User: What is the target, and where does the nanobody sit on it?

Reply: The target is RaiR, a transcriptional activator from Maritalea, or possibly one domain of it. The modelled site spans a short helical stretch, the adjoining loops and a nearby strand. All structures and binding changes here are computed, and none has been checked by experiment.

User: The target sequence is: MSAVVALKKLSHLQNTPLEKFHSIDEAETCLNYWADCFEVRHMAYLATDLAEKNPKTACLVTTYPKKWVKRYLECDYVSIDPVIKLAREHTRPFYWSECASDDADIKEFFDDAKAHGLGEQGLTIPIHGAKADKAMFSVASDLGVDEWQGFCAQHMGNLILFSLQYHMATIDVRGALLNRPKLKYREVEILYWIAEGKTAWETSRILDISEKTVEHGLKQIRSKFNATNTTHAVSLAFRFGILH

The starting nanobody, our first baseline, is: QVQLVESGGGLVQPGGSLRLSCAASGSNFRLKSMGWYRQAPGKQRELVAHIAVADRTKYADSVKGRFTISRDNAKNTVYLQMNSLKPEDTAVYYCNEREPYIDGGMFIRQEGRESWGQGTQVTVSS

Predicted starting complex, target first:
Amino acid sequence: MSAVVALKKLSHLQNTPLEKFHSIDEAETCLNYWADCFEVRHMAYLATDLAEKNPKTACLVTTYPKKWVKRYLECDYVSIDPVIKLAREHTRPFYWSECASDDADIKEFFDDAKAHGLGEQGLTIPIHGAKADKAMFSVASDLGVDEWQGFCAQHMGNLILFSLQYHMATIDVRGALLNRPKLKYREVEILYWIAEGKTAWETSRILDISEKTVEHGLKQIRSKFNATNTTHAVSLAFRFGILH
Amino acid sequence: QVQLVESGGGLVQPGGSLRLSCAASGSNFRLKSMGWYRQAPGKQRELVAHIAVADRTKYADSVKGRFTISRDNAKNTVYLQMNSLKPEDTAVYYCNEREPYIDGGMFIRQEGRESWGQGTQVTVSS
Repeated sequence: MSAVVALKKLSHLQNTPLEKFHSIDEAETCLNYWADCFEVRHMAYLATDLAEKNPKTACLVTTYPKKWVKRYLECDYVSIDPVIKLAREHTRPFYWSECASDDADIKEFFDDAKAHGLGEQGLTIPIHGAKADKAMFSVASDLGVDEWQGFCAQHMGNLILFSLQYHMATIDVRGALLNRPKLKYREVEILYWIAEGKTAWETSRILDISEKTVEHGLKQIRSKFNATNTTHAVSLAFRFGILH
Repeated sequence: QVQLVESGGGLVQPGGSLRLSCAASGSNFRLKSMGWYRQAPGKQRELVAHIAVADRTKYADSVKGRFTISRDNAKNTVYLQMNSLKPEDTAVYYCNEREPYIDGGMFIRQEGRESWGQGTQVTVSS
């Protein structure tokens, strides 16, 4: 898709901003679509408190290969990721080349990222809102240094606009997933059949457990959701994406 | 429930060595990252060494070149080899384990997915 087509689509976004995403799958689909529109290799969105060294929660939406995301977690790269460190310190977009260092850990990080298909170059746009409204948006490319700097100079306004629109569109997904109650497997099973309209007794027969066990599970579910009744808990479970 | 039991602490002269061990009693040890932290009196707990699931290591600057973290997945045990000990290394040393968590396609680190040991005292004095 040409840069002219991408510019026309971004002009449409200025007039009709991105609709809020209702699921992480919608957010991923949007990100893949716009990575293609900009003709970049990858895009990544990370919502977390950039000021915290070890944030308790984070929302990641990315076109990066799943092998890289798994590798990143297994190597604990969050502890040394120089892109996150620089995003914490800057309010302006920056090239990944500005993160270059003689530090062996940083060199290994970028070599490993390239080996897992992230590309040759990158740009990161920090988003420094209020404490719970912080994120960074990254774009990766196979372009050479000079060509990448030319591309970013030409498209910087559009990339920043998209990053802000995307950040705004993720607000419900970020909130729902970061505050999602943790249910045991059995509790999810119980809640599923209740949501299908079964009574506690019918659910007990379906799951081959006692009705008292089902009632205990429902009590635990209501407590975990801070729900006033079982109907309220079912509604919240759909909102949090525990049920579909 | 995971229990972490530290051992190998004690009194040592400056320049000496100690090897700390941390035995884990939970399942899936190989899928977890492990760390050693320390806390001196009146100070905050600080990271000393960390070993990721992929065996990548990280050290506090104050111990680089002197301390080595390693793990034995067959024994569910993580080790800290401490060489060239200094009085500044005097602290209670704590073992920590963490499991990274992804939920609904998100990268999430959650506080309730950590476990800590009781600690072992290391004292470096002449």

Numbering runs sequentially along each chain, without an antibody scheme. Binder Ile102 in CDR3 packs against target Leu73. What does Ile102Asp do?

Reply: The variant ranks worse and has no reliable pose. A charged carboxylate probably suits this hydrophobic spot poorly.

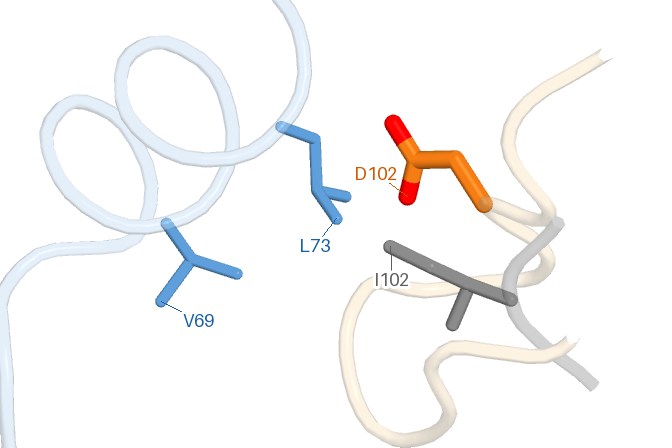
Ile102Asp near target Val69 and Leu73, with the old side chain gray, the new one orange and target residues blue. Each close-up shows one of several predicted models, with close polar atoms joined by dashes; the text goes by what most predictions agree on, which may be fewer bonds.

User: What about Asp103Glu + Met106Leu + Phe107Leu in CDR3? Asp103 has no steady contact, while Met106 and Phe107 graze the target strand around Leu60.

Reply: Predicted binding is essentially unchanged, so the baseline stays. Leu107 packs on target Ala58 and Leu73 and makes a backbone hydrogen bond with Ala58, as Gly105 now does with target Leu60. Leu106 only brushes the target and Glu103 stays free. The contacts don't explain why the added bonds bring no gain.

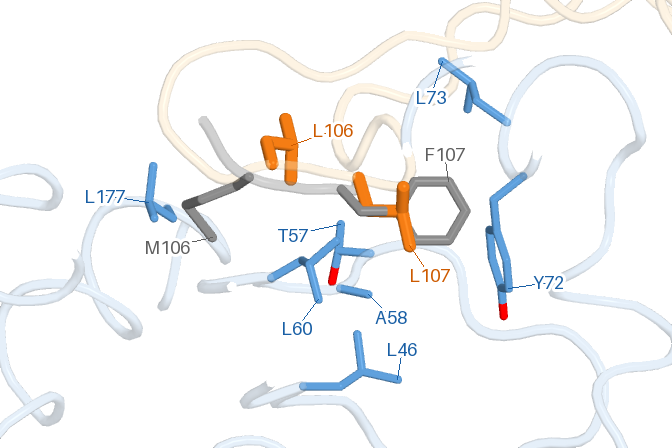
Phe107Leu and Met106Leu near target Ala58, Leu73 and Leu177.

User: And Tyr101Arg + Glu114Asp, two CDR3 positions without steady target contacts?

Reply: This ranks worse. No dependable pose emerges, and the contacts offer no explanation.

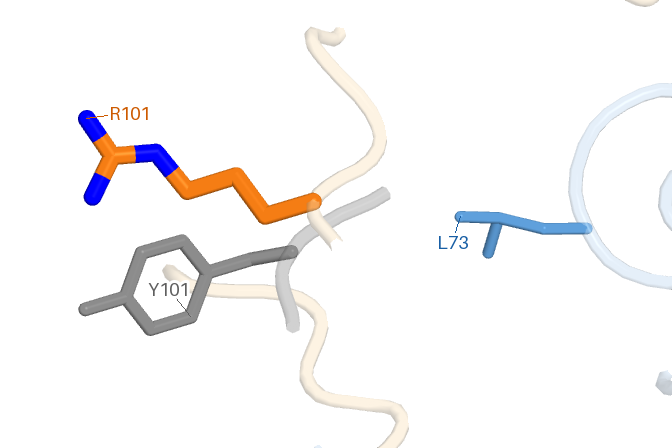
Tyr101Arg near target Leu73.

User: In CDR2, Ala52 touches target Cys75, and Val53 packs and backbone-bonds with target Glu74. Arg56 lies on target Cys75 and Tyr77, with salt bridges to Asp105 and Glu108. How does Ala52His + Val53Tyr + Arg56Ile fare?

Reply: Predicted binding is reduced, and the placement becomes uncertain. Added bulk or the loss of arginine's charge could be responsible.

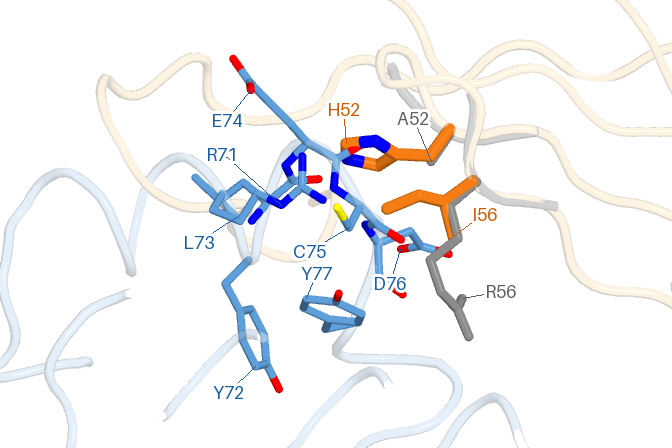
Arg56Ile and Ala52His, laid onto the baseline pose, near target Glu74, Cys75 and Tyr77.

User: Binder Pro100 rests on target Leu73, and Met106 and Phe107 still graze the strand. What of Pro100Tyr + Met106Ile + Phe107Leu?

Reply: It ranks worse, without a trustworthy pose. An altered CDR3 shape is possible, but no single substitution can be blamed.

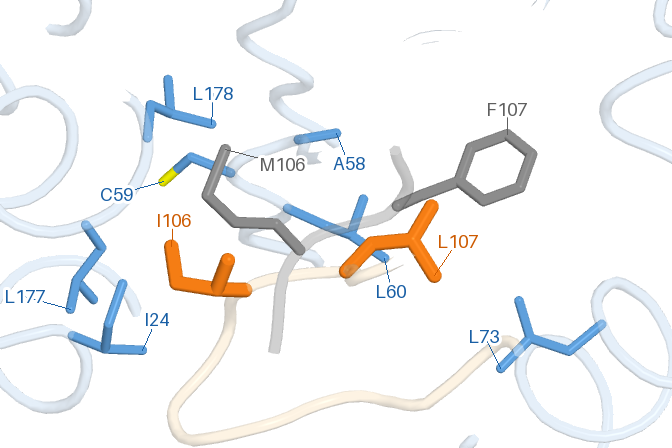
Phe107Leu and Met106Ile near target Ala58, Leu60 and Leu177.

User: Consider Tyr101Arg + Ile102Tyr + Met106Leu. Tyr101 is free, Ile102 meets target Leu73, and Met106 skims target Ile24, Cys59 and Leu60.

Reply: Predicted binding is improved, making this the baseline. Tyr102 packs on target Leu60 and Val69 and hydrogen-bonds to the Leu60 backbone. Leu106 packs on target Leu177, while Arg101 just brushes Leu73. Binder Gly105 and Phe107 gain backbone bonds to the strand. Better hydrophobic packing plausibly helps, though the substitutions share the credit.

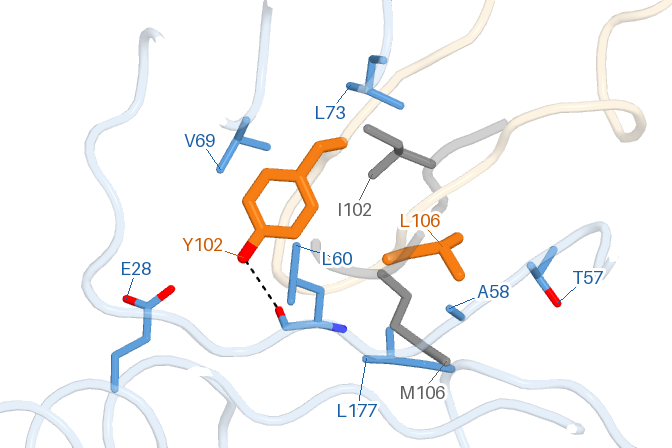
Met106Leu and Ile102Tyr near target Leu60, Val69 and Leu177.

User: Binder Lys58 in CDR2 packs on target Ser79. What happens with Lys58Arg?

Reply: The variant ranks better and becomes the baseline. Arg58 keeps that packing and adds a salt bridge to target Asp76. Since the charge is the same, arginine's longer reach and broad guanidinium group probably account for the gain.

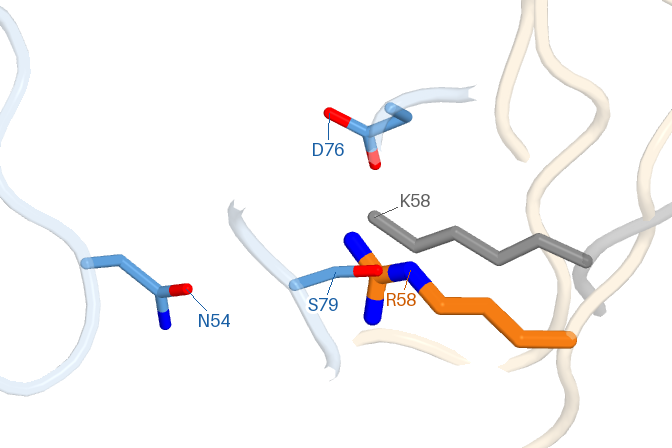
Lys58Arg near target Asp76 and Ser79.

User: How about Arg101Val + Phe107Ile? Arg101 brushes target Leu73. Phe107 backbone-bonds with target Ala58 and packs there and on Leu60, Tyr72 and Leu73.

Reply: Predicted binding is reduced. Ile107 keeps the backbone bond but covers less surface, and Val101 still hardly touches the target. The pose shifts, and binder Tyr102 loses its hold on target Leu60. Branching close to the backbone may fit this loop poorly.

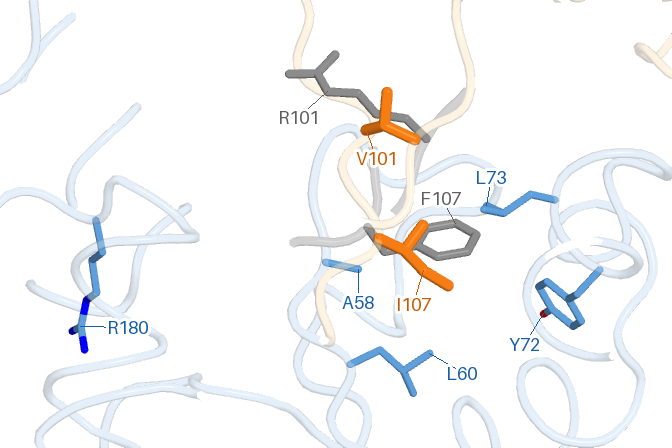
Phe107Ile and Arg101Val near target Ala58, Leu60, Tyr72 and Leu73.

User: Take Pro100Trp + Phe107Leu + Gln110Glu. Pro100 sits on target Leu73, Phe107 has those same contacts, and Gln110 packs and backbone-bonds with target Lys56.

Reply: This ranks better and is carried forward. Trp100 packs on target Lys56 and Val78, Leu107 holds on to Ala58, and Glu110 only grazes Leu183. Binder His50 gains a hydrogen bond to target Asp76, and binder Asp103 a salt bridge to target Arg180, while binder Arg109 leaves Asp76 and Val78. The large indole may fill space that proline cannot, but its effect isn't isolated.

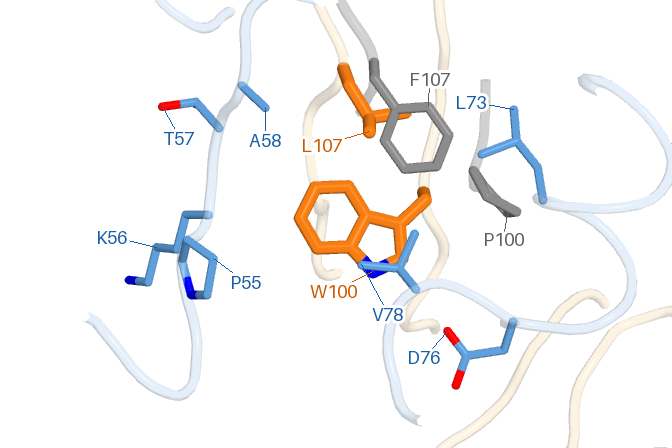
Phe107Leu and Pro100Trp near target Lys56, Ala58 and Val78.

User: What about Arg101Ile + Tyr102Phe + Glu114Asn? Arg101 makes only glancing contacts, Tyr102 packs and bonds at target Leu60, and Glu114 touches target Lys184 near the like-charged Glu187.

Reply: It ranks about level, so the baseline stands. Phe102 packs on target Leu60 and Val69 without the hydrogen bond, Asn114 stays on Lys184, and Ile101 is free. The ring may matter more than its hydroxyl, though gains elsewhere could mask a loss.

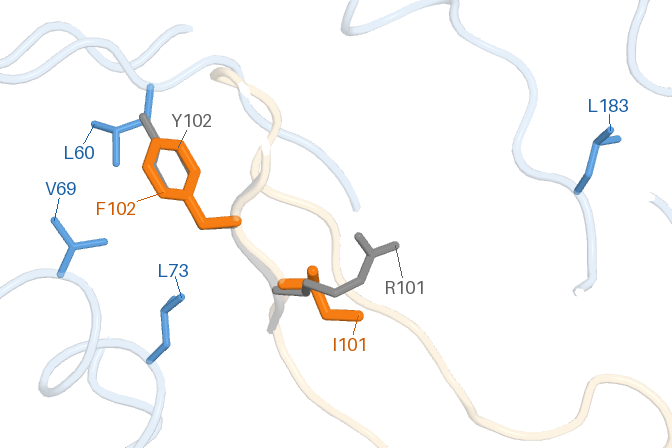
Tyr102Phe and Arg101Ile near target Leu60, Val69 and Leu183.

User: Ala52 and Val53 still meet target Cys75 and Glu74, and Ile108 packs on target Thr57 and Lys182. What does Ala52Lys + Val53Lys + Ile108Asp give?

Reply: Predicted binding is sharply reduced. Lys52 bonds to the target Cys75 backbone, but Lys53 and binder Ala54 lose their backbone bonds with target Glu74, and Asp108 makes only faint contact. Long side chains probably unseat this close-fitting CDR2 turn.

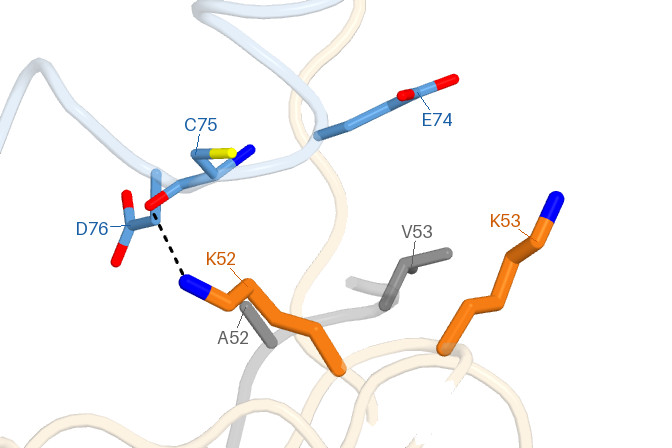
Ala52Lys and Val53Lys near target Glu74, Cys75 and Asp76.

User: And His50Gln + Leu107Trp + Arg109Ser? His50 bonds to target Asp76, while Leu107 and Arg109 pack and backbone-bond with target Ala58 and Lys56, respectively.

Reply: That variant ranks far worse. Those hydrogen bonds survive, and Trp107 packs widely, reaching target Leu46 and Tyr72. However, Gln50 and Ser109 no longer pack, and binder Arg58 loses its salt bridge to target Asp76. Extra contact in one place may come at the expense of fit elsewhere.

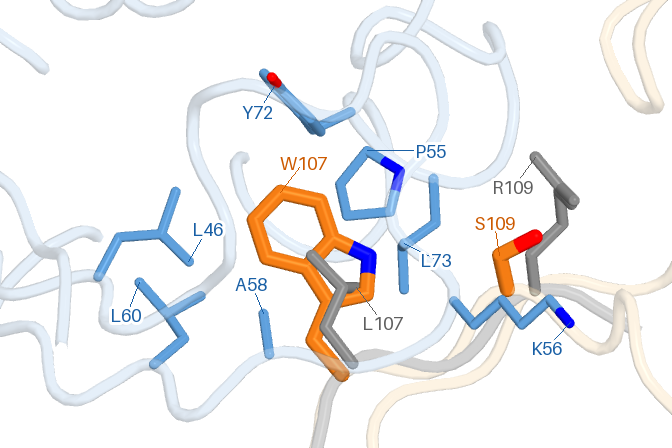
Leu107Trp and Arg109Ser near target Lys56, Ala58 and Tyr72.

User: How does Arg56Val + Arg58Lys + Tyr102Leu compare? Arg56 forms salt bridges with target Asp105 and Glu108, Arg58 with target Asp76, and Tyr102 holds target Leu60 and Val69.

Reply: Predicted binding is greatly reduced. Val56 and Lys58 have no steady contacts, Leu102 retains only packing on target Leu60, and binder Ala54 loses its bond to target Glu74. Losing the salt bridges probably contributes, consistent with the earlier Lys58Arg result.

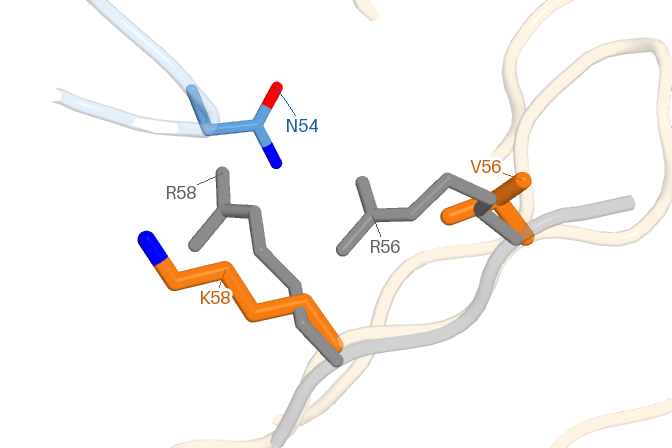
Arg56Val and Arg58Lys, with the old binder laid onto the new pose, near target Asn54.

User: Ala52 packs on target Cys75, and Arg98 in CDR3 has no steady partner. What about Ala52Ser + Arg98Tyr?

Reply: The pair ranks better and becomes the baseline. Ser52 keeps the packing and hydrogen-bonds to the target Glu74 backbone. Tyr98 packs on target Asp76 and bonds to it, and Trp100 gains a bond there too, although binder Asp103 loses its salt bridge. Serine likely adds a donor without crowding the turn, while tyrosine helps surround the carboxylate. Either or both may drive the gain.

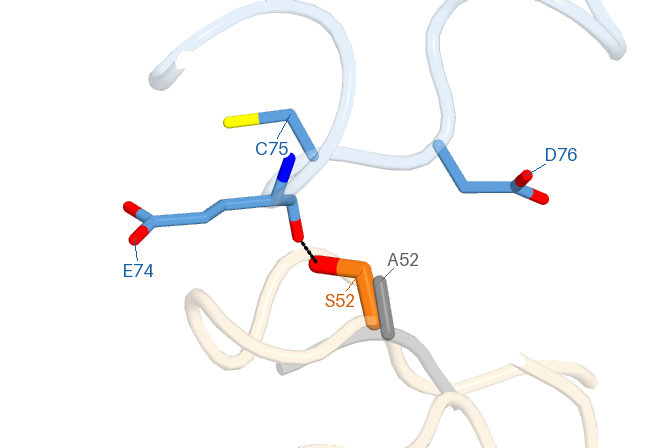
Ala52Ser near target Glu74, Cys75 and Asp76.

User: And Val53Ala + Ile108Ser + Glu114Asp? Val53 meets target Glu74, Ile108 packs on target Thr57 and Lys182, and Glu114 skims target Lys184 and His216.

Reply: Predicted binding is about the same, and the baseline is kept. Ala53 preserves the Glu74 contacts and Asp114 forms a salt bridge with target Lys184. Ser108 barely reaches the target, and binder Arg101 and Glu110 lose contacts with target Tyr185. Gains and losses may cancel.

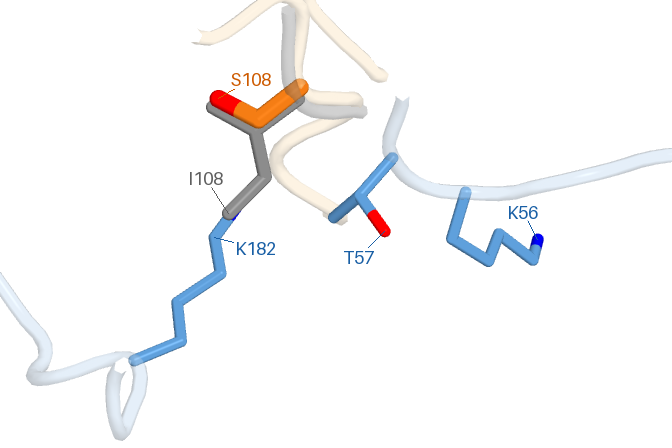
Ile108Ser near target Lys56, Thr57 and Lys182.

User: Which design is best overall?

Reply: The best carries Ala52Ser + Lys58Arg + Arg98Tyr + Pro100Trp + Tyr101Arg + Ile102Tyr + Met106Leu + Phe107Leu + Gln110Glu. It ranks far better than the start and has a confidently predicted interface.

Its sequence is: QVQLVESGGGLVQPGGSLRLSCAASGSNFRLKSMGWYRQAPGKQRELVAHISVADRTRYADSVKGRFTISRDNAKNTVYLQMNSLKPEDTAVYYCNEYEWRYDGGLLIREEGRESWGQGTQVTVSS

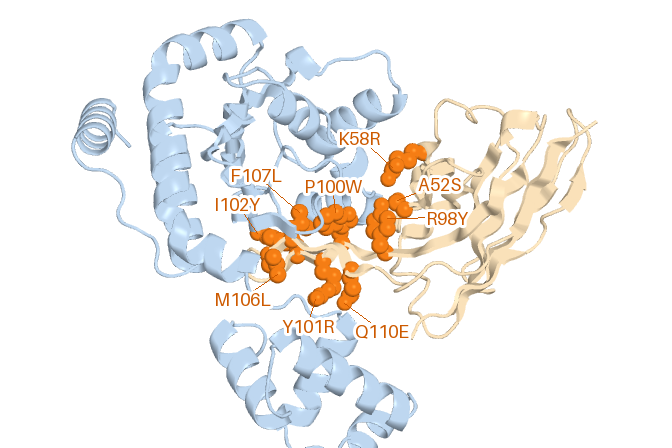
The whole final complex, with the target pale blue, the binder pale orange and side chains that differ from the start as orange spheres.

User: So what does this target want from a binder?

Reply: The predictions favor hydrogen-bond donors around target Asp76, supplied by binder His50, Arg58, Tyr98 and Trp100, with binder Arg56 facing target Glu108. Small residues at binder positions 52 to 54 suit the close backbone contact with target Glu74.

In CDR3, they favor backbone bonds from Gly105, Leu107 and Arg109 to target Leu60, Ala58 and Lys56. These are supported by an aromatic ring at 102 against target Leu60 and Val69, and by leucines at 106 and 107 against target Leu177 and Leu73.

They argue against aspartate at binder position 102 and lysine in place of Arg58. Bulk at 52 and 53, removal of Arg56, and isoleucine or tryptophan at 107 also look unfavorable, though these appear only alongside other substitutions.